# A nanobody against the strands of a Bacteroidota sorting domain protein

The nanobody covered a patch of β-strands and adjoining loops, largely hydrophobic with a few acidic residues around it. This surface belonged to a secretion system C-terminal sorting domain-containing protein from Bacteroidota, and the sequence used may be just one domain of it.

Target sequence: MSTAISVYPNPFDHFIQIELTCAENRDCIILLADLKDNRIIRMLGAGLEKGVNKIPLDDLQSLQLGEYQLDIKDPTGESIYETMLIKQ

Starting nanobody: QVQLQESGGGLVQPGGSLRLSCAASGFTVSDYVMYWVRQAPEKGLEWVSTIWLGSGRTYYKDSVKGRFTVSRDNAKNTLYLQMNSLKPEDAAQYYCAKLGYISRKYRREDFSRGQGTQVTVSS

In silico complex, binder last:
């Protein structure tokens, strides 16, 4: 049972688009954190529908330059997807 | 409008217990994913526990599984964290947090947390 995930742009400036293609309705948790100190930038529960889901993380212009971790977890706590994103 | 107020912190010996409370106003706790996070001095925020909207399924960081229990009292609109078998590494400022929620029909991105309550574990 897999969910296809694409995250762009990377590097990012003011937004990140998360695209998730789901075989069935499901829930997840989306976490964006600063890798320098693990400071949490965004933390969202998400209700996903079967098909393509496009979830923007907006208003990121003020973030300090550097490396960020995007983690997408199912509600049981298991990571579905992890990636490092670079703020420029 | 949204307010979260943590309480119940204090000084405890290793192996001791504390119960943290998070009184919420301006929203209904059971309608949102709620977190407990913590921050030790000069460190970033660390996730501790989650309680899901609706059904109230719970999730825990591996290092606190079996020792911490998150719960909520919907009648009091209050979130709790029962902490047992406390260790020095659990010492931190603890915050409850309301996560945003996004679905195809619904978009709430606001992350909110309270001012926190201090947990200190003496050796």
């Amino acid at each position: 049972m897999s969910t296809a995930i694409s995250v762009y742009p990377n590097p990012f400036d003011h937004f990140i688009q998360i695209e998730l293609t789901c075989a069935e309705n499901r829930d997840c948790i989306i976490l964006l954190a600063d890798l320098k100190d693990n400071r949490i930038i965004r933390m969202l529960g998400a209700g996903l529908e079967k098909g393509v889901n496009k979830i923007p993380l907006d208003d990121l212009q003020s973030l300090q330059l550097g490396e960020y971790q995007l983690d997408i977890k199912d509600p049981t706590g298991e990571s579905i997807y992890e990636t490092m994103l670079i703020k420029q | 409008q949204v307010q979260l107020q943590e309480s119940g912190g204090g000084l405890v010996q290793p192996g001791g217990s504390l119960r943290l409370s998070c009184a919420a106003s301006g929203f209904t706790v059971s309608d949102y994913v709620m977190y407990w996070v913590r921050q030790a001095p000069e460190k970033g925020l660390e996730w501790v526990s989650t309680i899901w909207l609706g059904s109230g399924r719970t999730y825990y960081k591996d290092s606190v599984k079996g020792r911490f229990t998150v719960s909520r009292d919907n009648a009091k609109n209050t979130l709790y964290l029962q902490m047992n078998s406390l260790k020095p590494e659990d010492a931190a400022q603890y915050y409850c947090a309301k996560l945003g929620y996004i679905s195809r029909k619904y978009r709430r991105e606001d992350f909110s947390r309270g001012q926190g309550t201090q947990v200190t574990v003496s050796s």

Residues are numbered sequentially along each chain, not by an antibody scheme. All structures were computed predictions, and all outcomes came from evaluating their interfaces rather than from measurement.

In the starting model, the binder's CDR3 loop ran alongside the target strand from Met43 to Gly47, while its CDR2 lay against target Asp27, Ile29, Pro75 and Thr76. Each mutant was made from the working design, meaning the best one up to that point.

## CDR3 and the surface around target Leu44

L99V+R104Y+R107M was predicted to bind far worse than the starting design. Binder Leu99 had rested against target Ile29, Met43 and Leu44, binder Arg104 had formed a salt bridge with target Glu49, and binder Arg107 had leaned on target Pro56. The mutant could not be placed reliably, so its contacts were unknown. Valine's shorter reach and the loss of a charge pair were both plausible costs, but could not be separated.

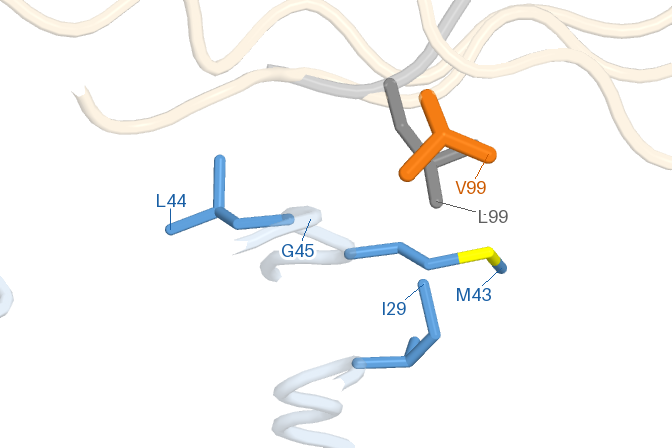
The L99V swap, with the old side chain in gray, the new one in orange, and target Ile29, Met43, Leu44 and Gly45 in blue. In every panel, a dashed line is a polar contact in that particular model; the text goes by what most predictions agree on, which may be fewer bonds.

E109D ranked lower than the starting design. Binder Glu109 had sat near a like charge, target Asp58, and aspartate kept that charge on a shorter side chain. The model gave no trustworthy arrangement for this mutant, which left the drop unexplained.

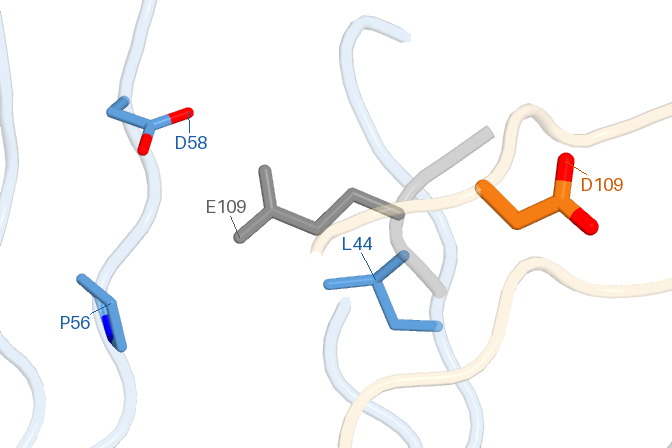
The E109D swap near target Leu44, Pro56 and Asp58.

I102V+K105Y+F111Y was predicted to bind better and became the working design. Binder Val102 kept the backbone hydrogen bonds that isoleucine had made with target Gly45 and Gly47. It also stayed against target Ile55, while trading target Leu44 for Ala46. Binder Tyr105 grazed target Glu49, where the lysine had found no lasting partner. Binder Tyr111 retained the phenylalanine's contact with target Met43 and also reached target Ile40. Wider coverage of that hydrophobic pair may have helped, though no single swap could take the credit.

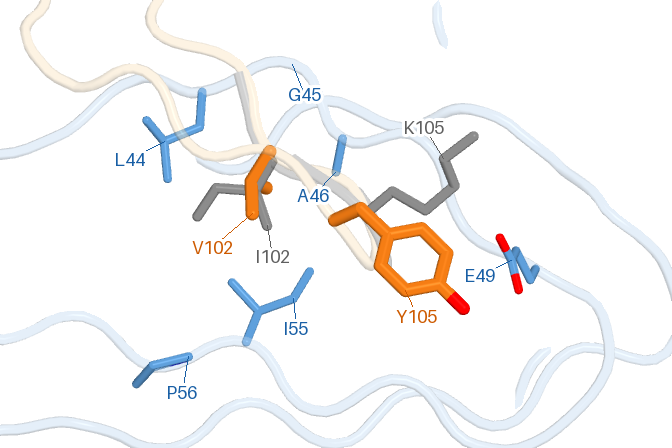
The I102V and K105Y swaps, with target residues including Leu44, Gly45, Ala46, Glu49 and Ile55.

## The target's Ile29–Met43 patch and strand edge

Y35N+L99Y+R104G was much less likely to bind than the working design, by the model. Binder Tyr35, in CDR1, and binder Leu99 had together covered target Ile29 and Met43, and binder Arg104 had paired with target Glu49. No dependable complex emerged. A small polar asparagine may have covered the patch poorly, a tyrosine may have crowded it, and glycine had no charge to offer the glutamate.

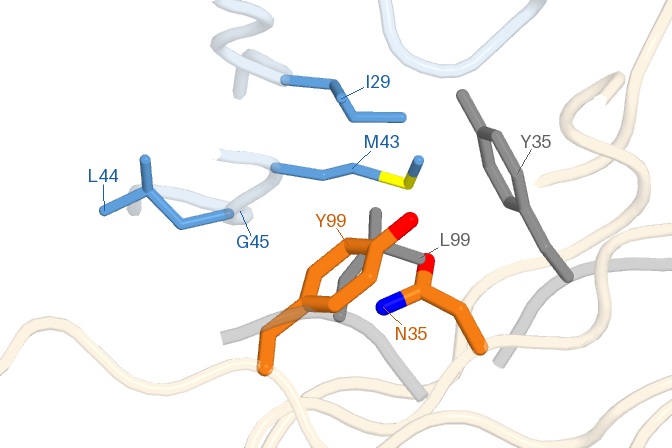
The L99Y and Y35N swaps beside target Ile29, Met43, Leu44 and Gly45.

Y35L+L99Y+G100I ranked far lower. It altered the same binder residues over target Ile29 and Met43, along with binder Gly100, whose backbone had hydrogen-bonded to the backbone of target Met43 and Gly45. The mutant's position on the target was uncertain. Since binder Arg104 was still present and the new side chains were largely nonpolar, the result suggested that this region needed a particular shape as well as hydrophobicity.

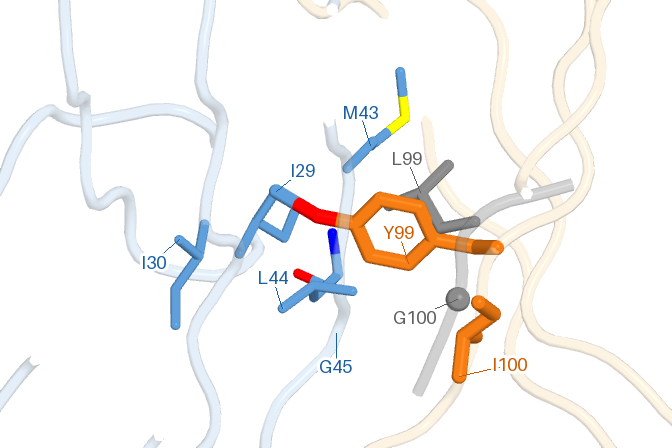
The L99Y and G100I swaps with target Ile29, Ile30, Met43, Leu44 and Gly45.

G100Q+V102S+R107F was expected to reduce affinity sharply. In the working design, binder Gly100 and Val102 paired with the target backbone much as a neighboring strand would in a β-sheet. Val102 also met target Ala46 and Ile55, while binder Arg107 lay against target Pro56 and hydrogen-bonded to its backbone. The model could not settle the mutant on the target. Glutamine may have obstructed the pairing, serine offered less nonpolar surface, and a phenylalanine side chain could not donate a hydrogen bond.

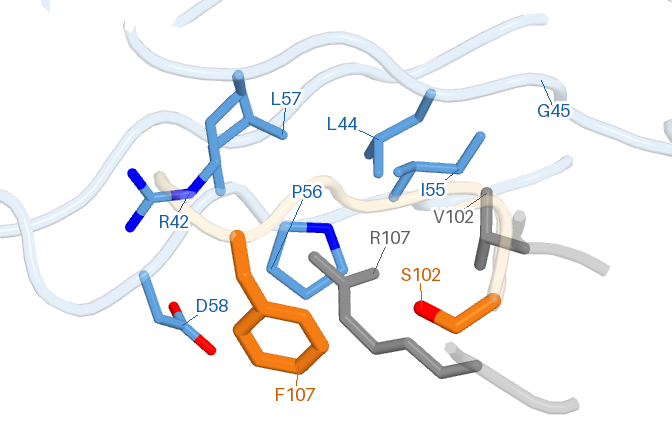
The V102S and R107F swaps, laid onto the earlier design's pose, near target Leu44, Gly45, Ile55 and Pro56.

G100V was predicted to be very harmful. The glycine's backbone bonds to target Met43 and Gly45 gave way to a complex too uncertain to interpret. Valine can make the same backbone bonds in principle, so the likely problem was a lack of room for a side chain, or a backbone shape that suited only glycine. This swap isolated position 100, and either explanation also fitted the mutants carrying isoleucine or glutamine there.

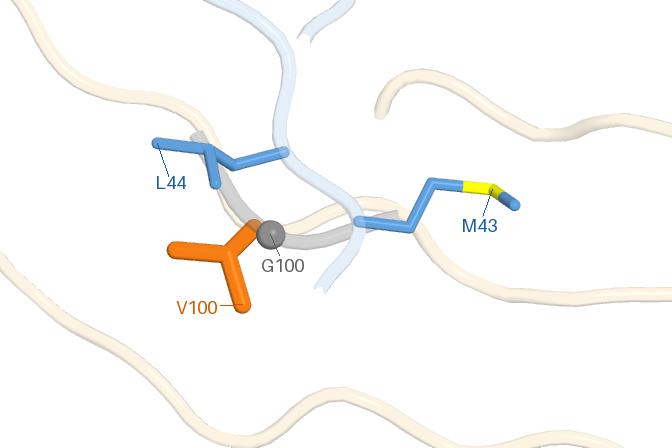
The G100V swap next to target Met43 and Leu44.

## The target loops at Pro75 and Glu49

With Y59F+Y101H+R104Y, predicted binding was far worse. Binder Tyr59 had rested on target Pro75 and Thr76. Binder Tyr101 had lain over target Gly45 and Ala46 and hydrogen-bonded to the backbone of target Gly47, and binder Arg104 had held target Glu49. No reliable new contacts could be read. Every mutant that replaced Arg104 fared badly, but each carried other swaps, so the value of the salt bridge remained an inference.

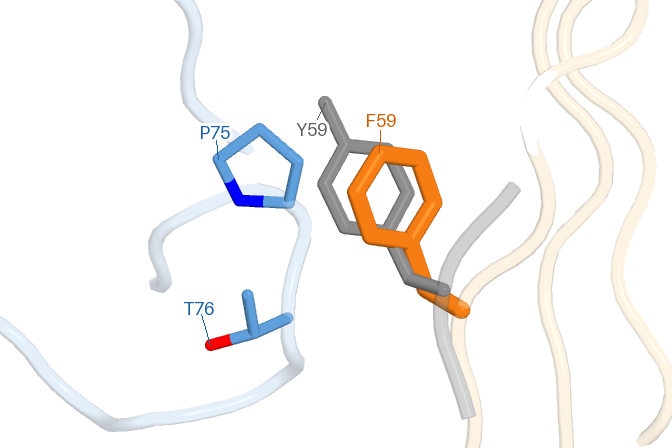
The Y59F swap beside target Pro75 and Thr76.

Y59W ranked lower than the working design. Tryptophan met target Pro75 and Thr76 just as tyrosine had, and binder Thr50 gained a hydrogen bond to the backbone of target Pro75. Aromatic rings often sit well against proline, and these contacts did not explain the decline.

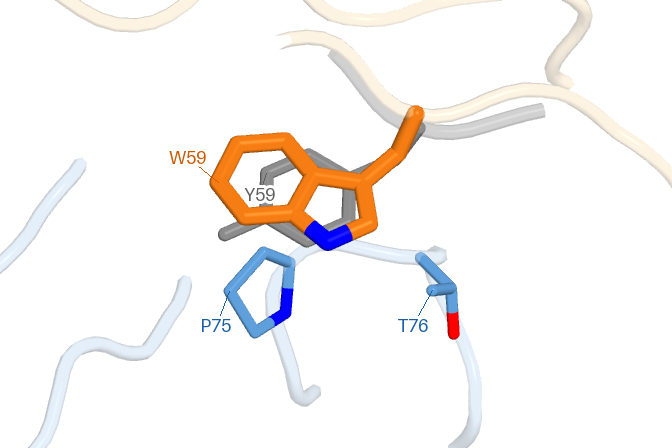
The Y59W swap with target Pro75 and Thr76.

## Binder loop positions beside the contact surface

Y106V was expected to enhance affinity, and it was carried into the working design. Neither tyrosine nor valine at this CDR3 position touched the target consistently, so direct contacts offered no explanation. The smaller, β-branched residue may have favored the loop's bound shape.

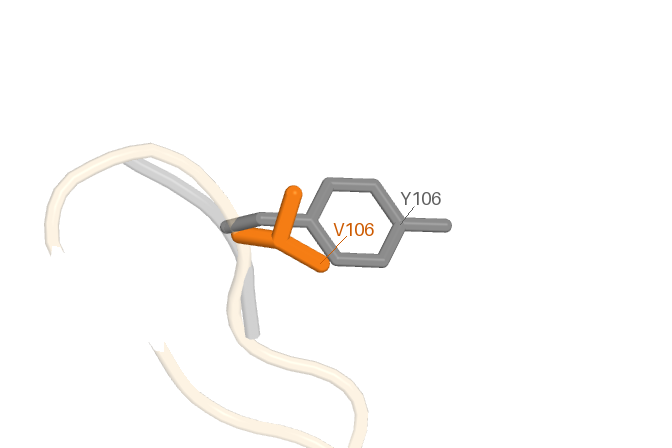
The Y106V swap, with no target residue close enough to be drawn.

By the model, L53P made the nanobody much less likely to bind. This CDR2 position had no stable target contact before or after, but others shifted. Binder Trp52 lost a hydrogen bond to target Asp27 and picked up target Ala46. Binder Tyr101 lost both its contact with target Ala46 and its hydrogen bond to the backbone of target Gly47. Proline restricts the backbone and lacks an amide hydrogen, so it may have distorted CDR2 and disturbed CDR3 in turn.

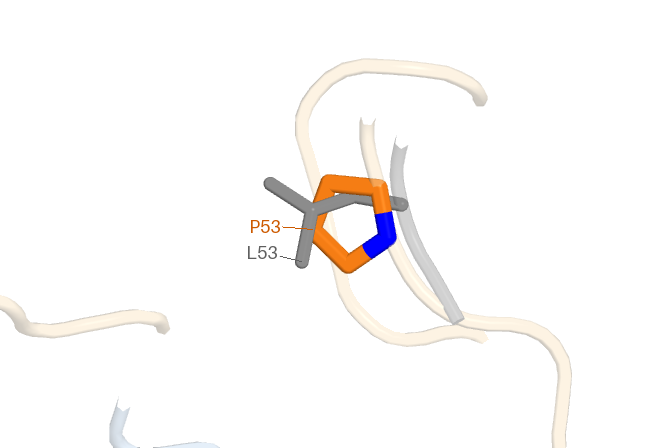
The L53P swap, with no target residue near enough to appear.

D110G was predicted to be helpful and joined the working design. Neither aspartate nor glycine held on to the target from this position. Elsewhere, binder Trp52 lost its hydrogen bond to target Asp27, and binder Arg107 stopped leaning on target Pro56, so the contacts did not account for the gain. Glycine may have relaxed CDR3, or removing a negative charge may have suited an acidic target.

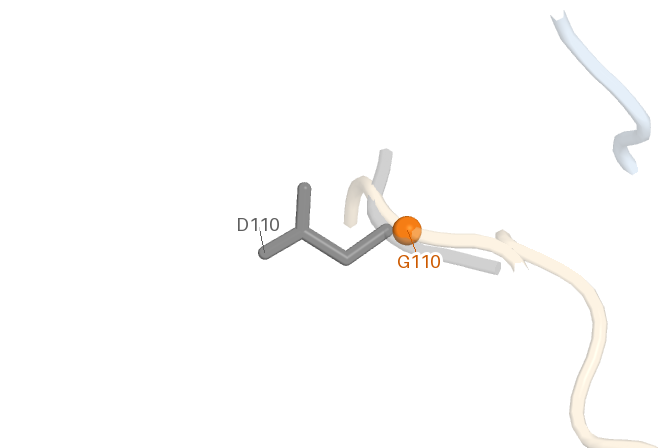
The D110G swap, with no target residue within drawing range.

## CDR3 along the target strand

L99Y+G100Y+V102D ranked far below the updated working design. Binder Leu99 had covered target Ile29 and Met43, while binder Gly100 and Val102 had supplied the backbone pairing. The mutant had no credible placement. Tyrosine at position 100 probably met the same difficulty as the other replacements for glycine, and aspartate would have put a charge where valine had faced the nonpolar target Ala46 and Ile55. L99Y appeared only in combinations, so its own cost stayed unknown.

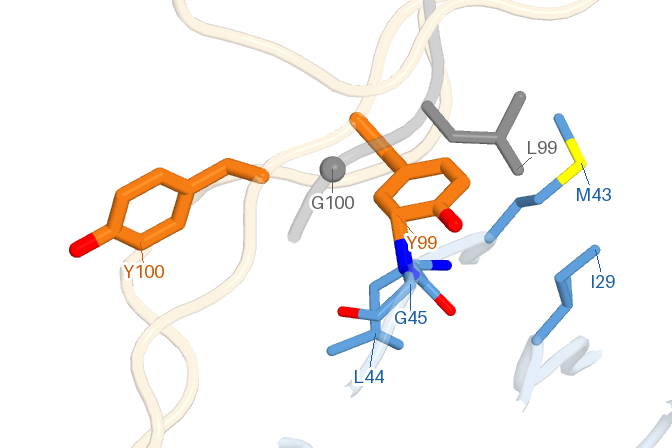
The L99Y and G100Y swaps with target Ile29, Met43, Leu44 and Gly45.

E109D, tried on this newer background, was predicted to be harmless but no better, and it was not kept. Binder Glu109 now only brushed target Arg42 and Leu44, and aspartate brushed Leu44 alone. Binder Leu99 gained a contact with target Leu44. Such marginal involvement fitted a neutral result. Because the same swap had ranked lower in the starting design, its effect appeared to depend on the surrounding loop.

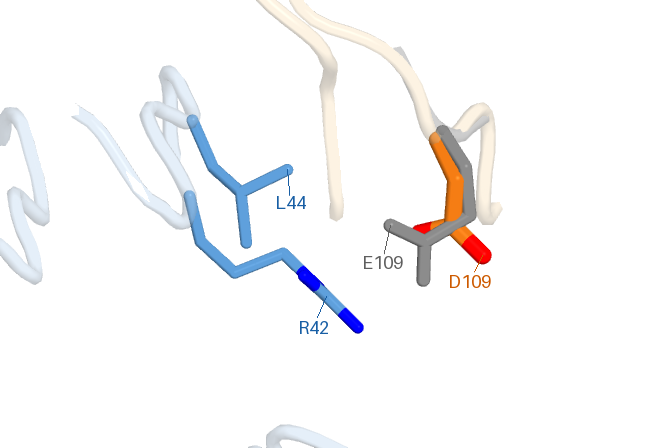
The E109D swap near target Arg42 and Leu44.

## Binder aromatics facing target Pro75, Met43 and Ile29

Y59M was expected to reduce affinity greatly. Methionine still touched target Pro75, as binder Tyr59 did in the working design. Binder Arg57 gained a salt bridge with target Asp27 and binder Val102 reached target Leu44, while binder Trp52 lost contact with target Gly45. These changes did not readily explain so large a fall. Taken with Y59W, the result suggested that a ring of tyrosine's size suited this site better than a larger ring or a flexible chain.

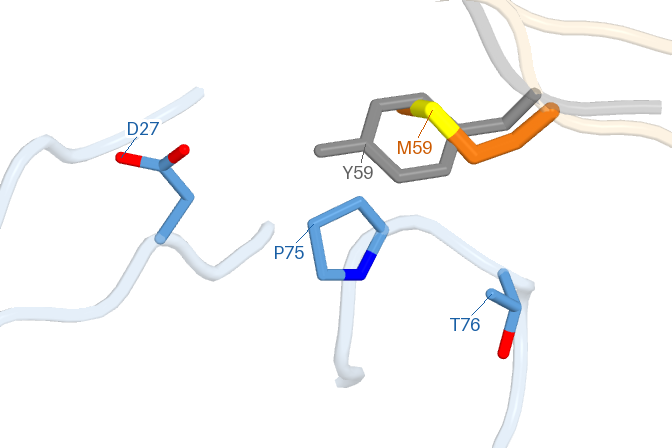
The Y59M swap with target Asp27, Pro75 and Thr76.

Y111S was predicted to bind far worse. Binder Tyr111 had covered target Ile40 and Met43, whereas serine made only a hydrogen bond to the backbone of Met43. The losses spread: binder Leu99 left target Ile29, binder Trp52 left target Gly45, and binder Gly100 lost its backbone bond to target Met43. A regained hydrogen bond from binder Trp52 to target Asp27, and a contact between binder Val102 and target Leu44, did not compensate. The ring probably both buried hydrophobic surface and helped keep CDR3 seated.

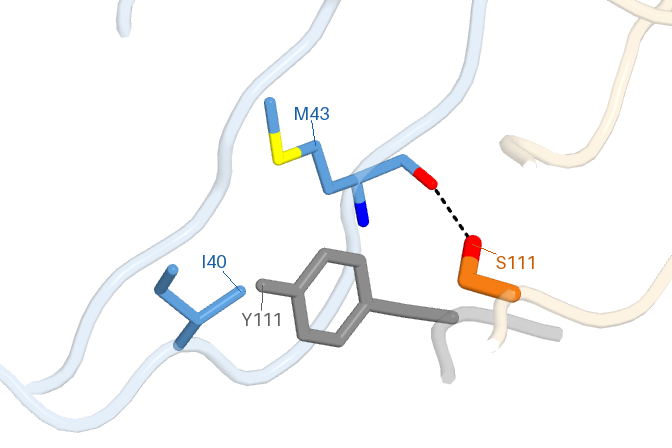
The Y111S swap beside target Ile40 and Met43.

W52R ranked far lower, leaving the working design unchanged. Binder Trp52 had spanned target Asp27, Ile29, Gly45 and Pro75, and with arginine the model found no convincing bound arrangement. Although target Asp27 offered an opposite charge, a flexible, charged side chain probably could not replace a broad ring over this mostly nonpolar surface.

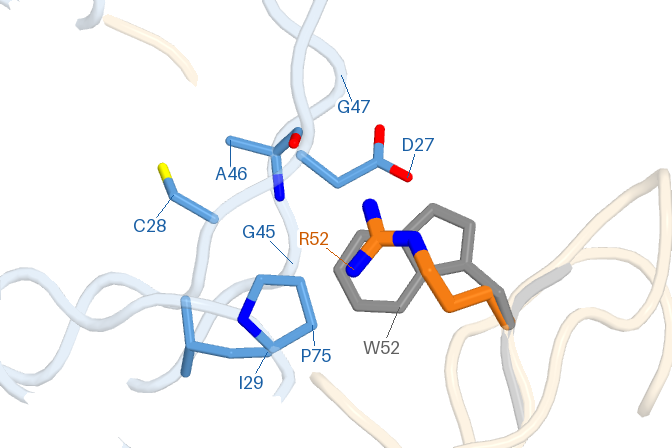
The W52R swap, laid onto the earlier design's pose, with target residues including Asp27, Ile29, Gly45 and Pro75.

## The whole interface

The best design overall carried I102V+K105Y+Y106V+D110G+F111Y, all in CDR3. It was predicted to bind far better than the starting nanobody, and its interface was modelled with confidence.

Final nanobody: QVQLQESGGGLVQPGGSLRLSCAASGFTVSDYVMYWVRQAPEKGLEWVSTIWLGSGRTYYKDSVKGRFTVSRDNAKNTLYLQMNSLKPEDAAQYYCAKLGYVSRYVRREGYSRGQGTQVTVSS

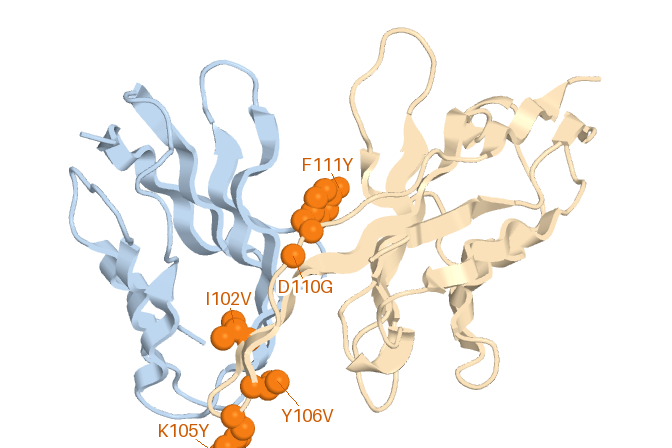
The final complex, with the target in pale blue, the binder in pale orange, and the side chains that differ from the start as orange spheres.

The predictions favored a binder that paired its CDR3 backbone with the target strand from Met43 to Gly47. That called for glycine at binder position 100, with a β-branched hydrophobic residue such as valine at 102. Around this pairing, the favored design covered nonpolar surface: binder Tyr35 and Leu99 over target Ile29 and Met43, binder Tyr101 along target Gly45 to Gly47, and an aromatic ring at binder position 111 over target Ile40 and Met43. In CDR2, the predictions preferred tryptophan at 52 and tyrosine at 59, both against target Pro75. Binder Arg104 paired with target Glu49 and binder Arg107 bonded to the backbone of target Pro56. The evidence was most direct for binder positions 52, 59, 100 and 111, where single swaps were tested.

The predictions argued against any side chain at binder position 100, proline at 53, arginine at 52, serine at 111, and tryptophan or methionine at 59. Less certainly, they also disfavored polar residues at 102 and replacing Leu99 or Arg104. They favored keeping the strand pairing and aromatic contacts intact while adjusting CDR3 positions off the contact surface, as with valine at 106 and glycine at 110.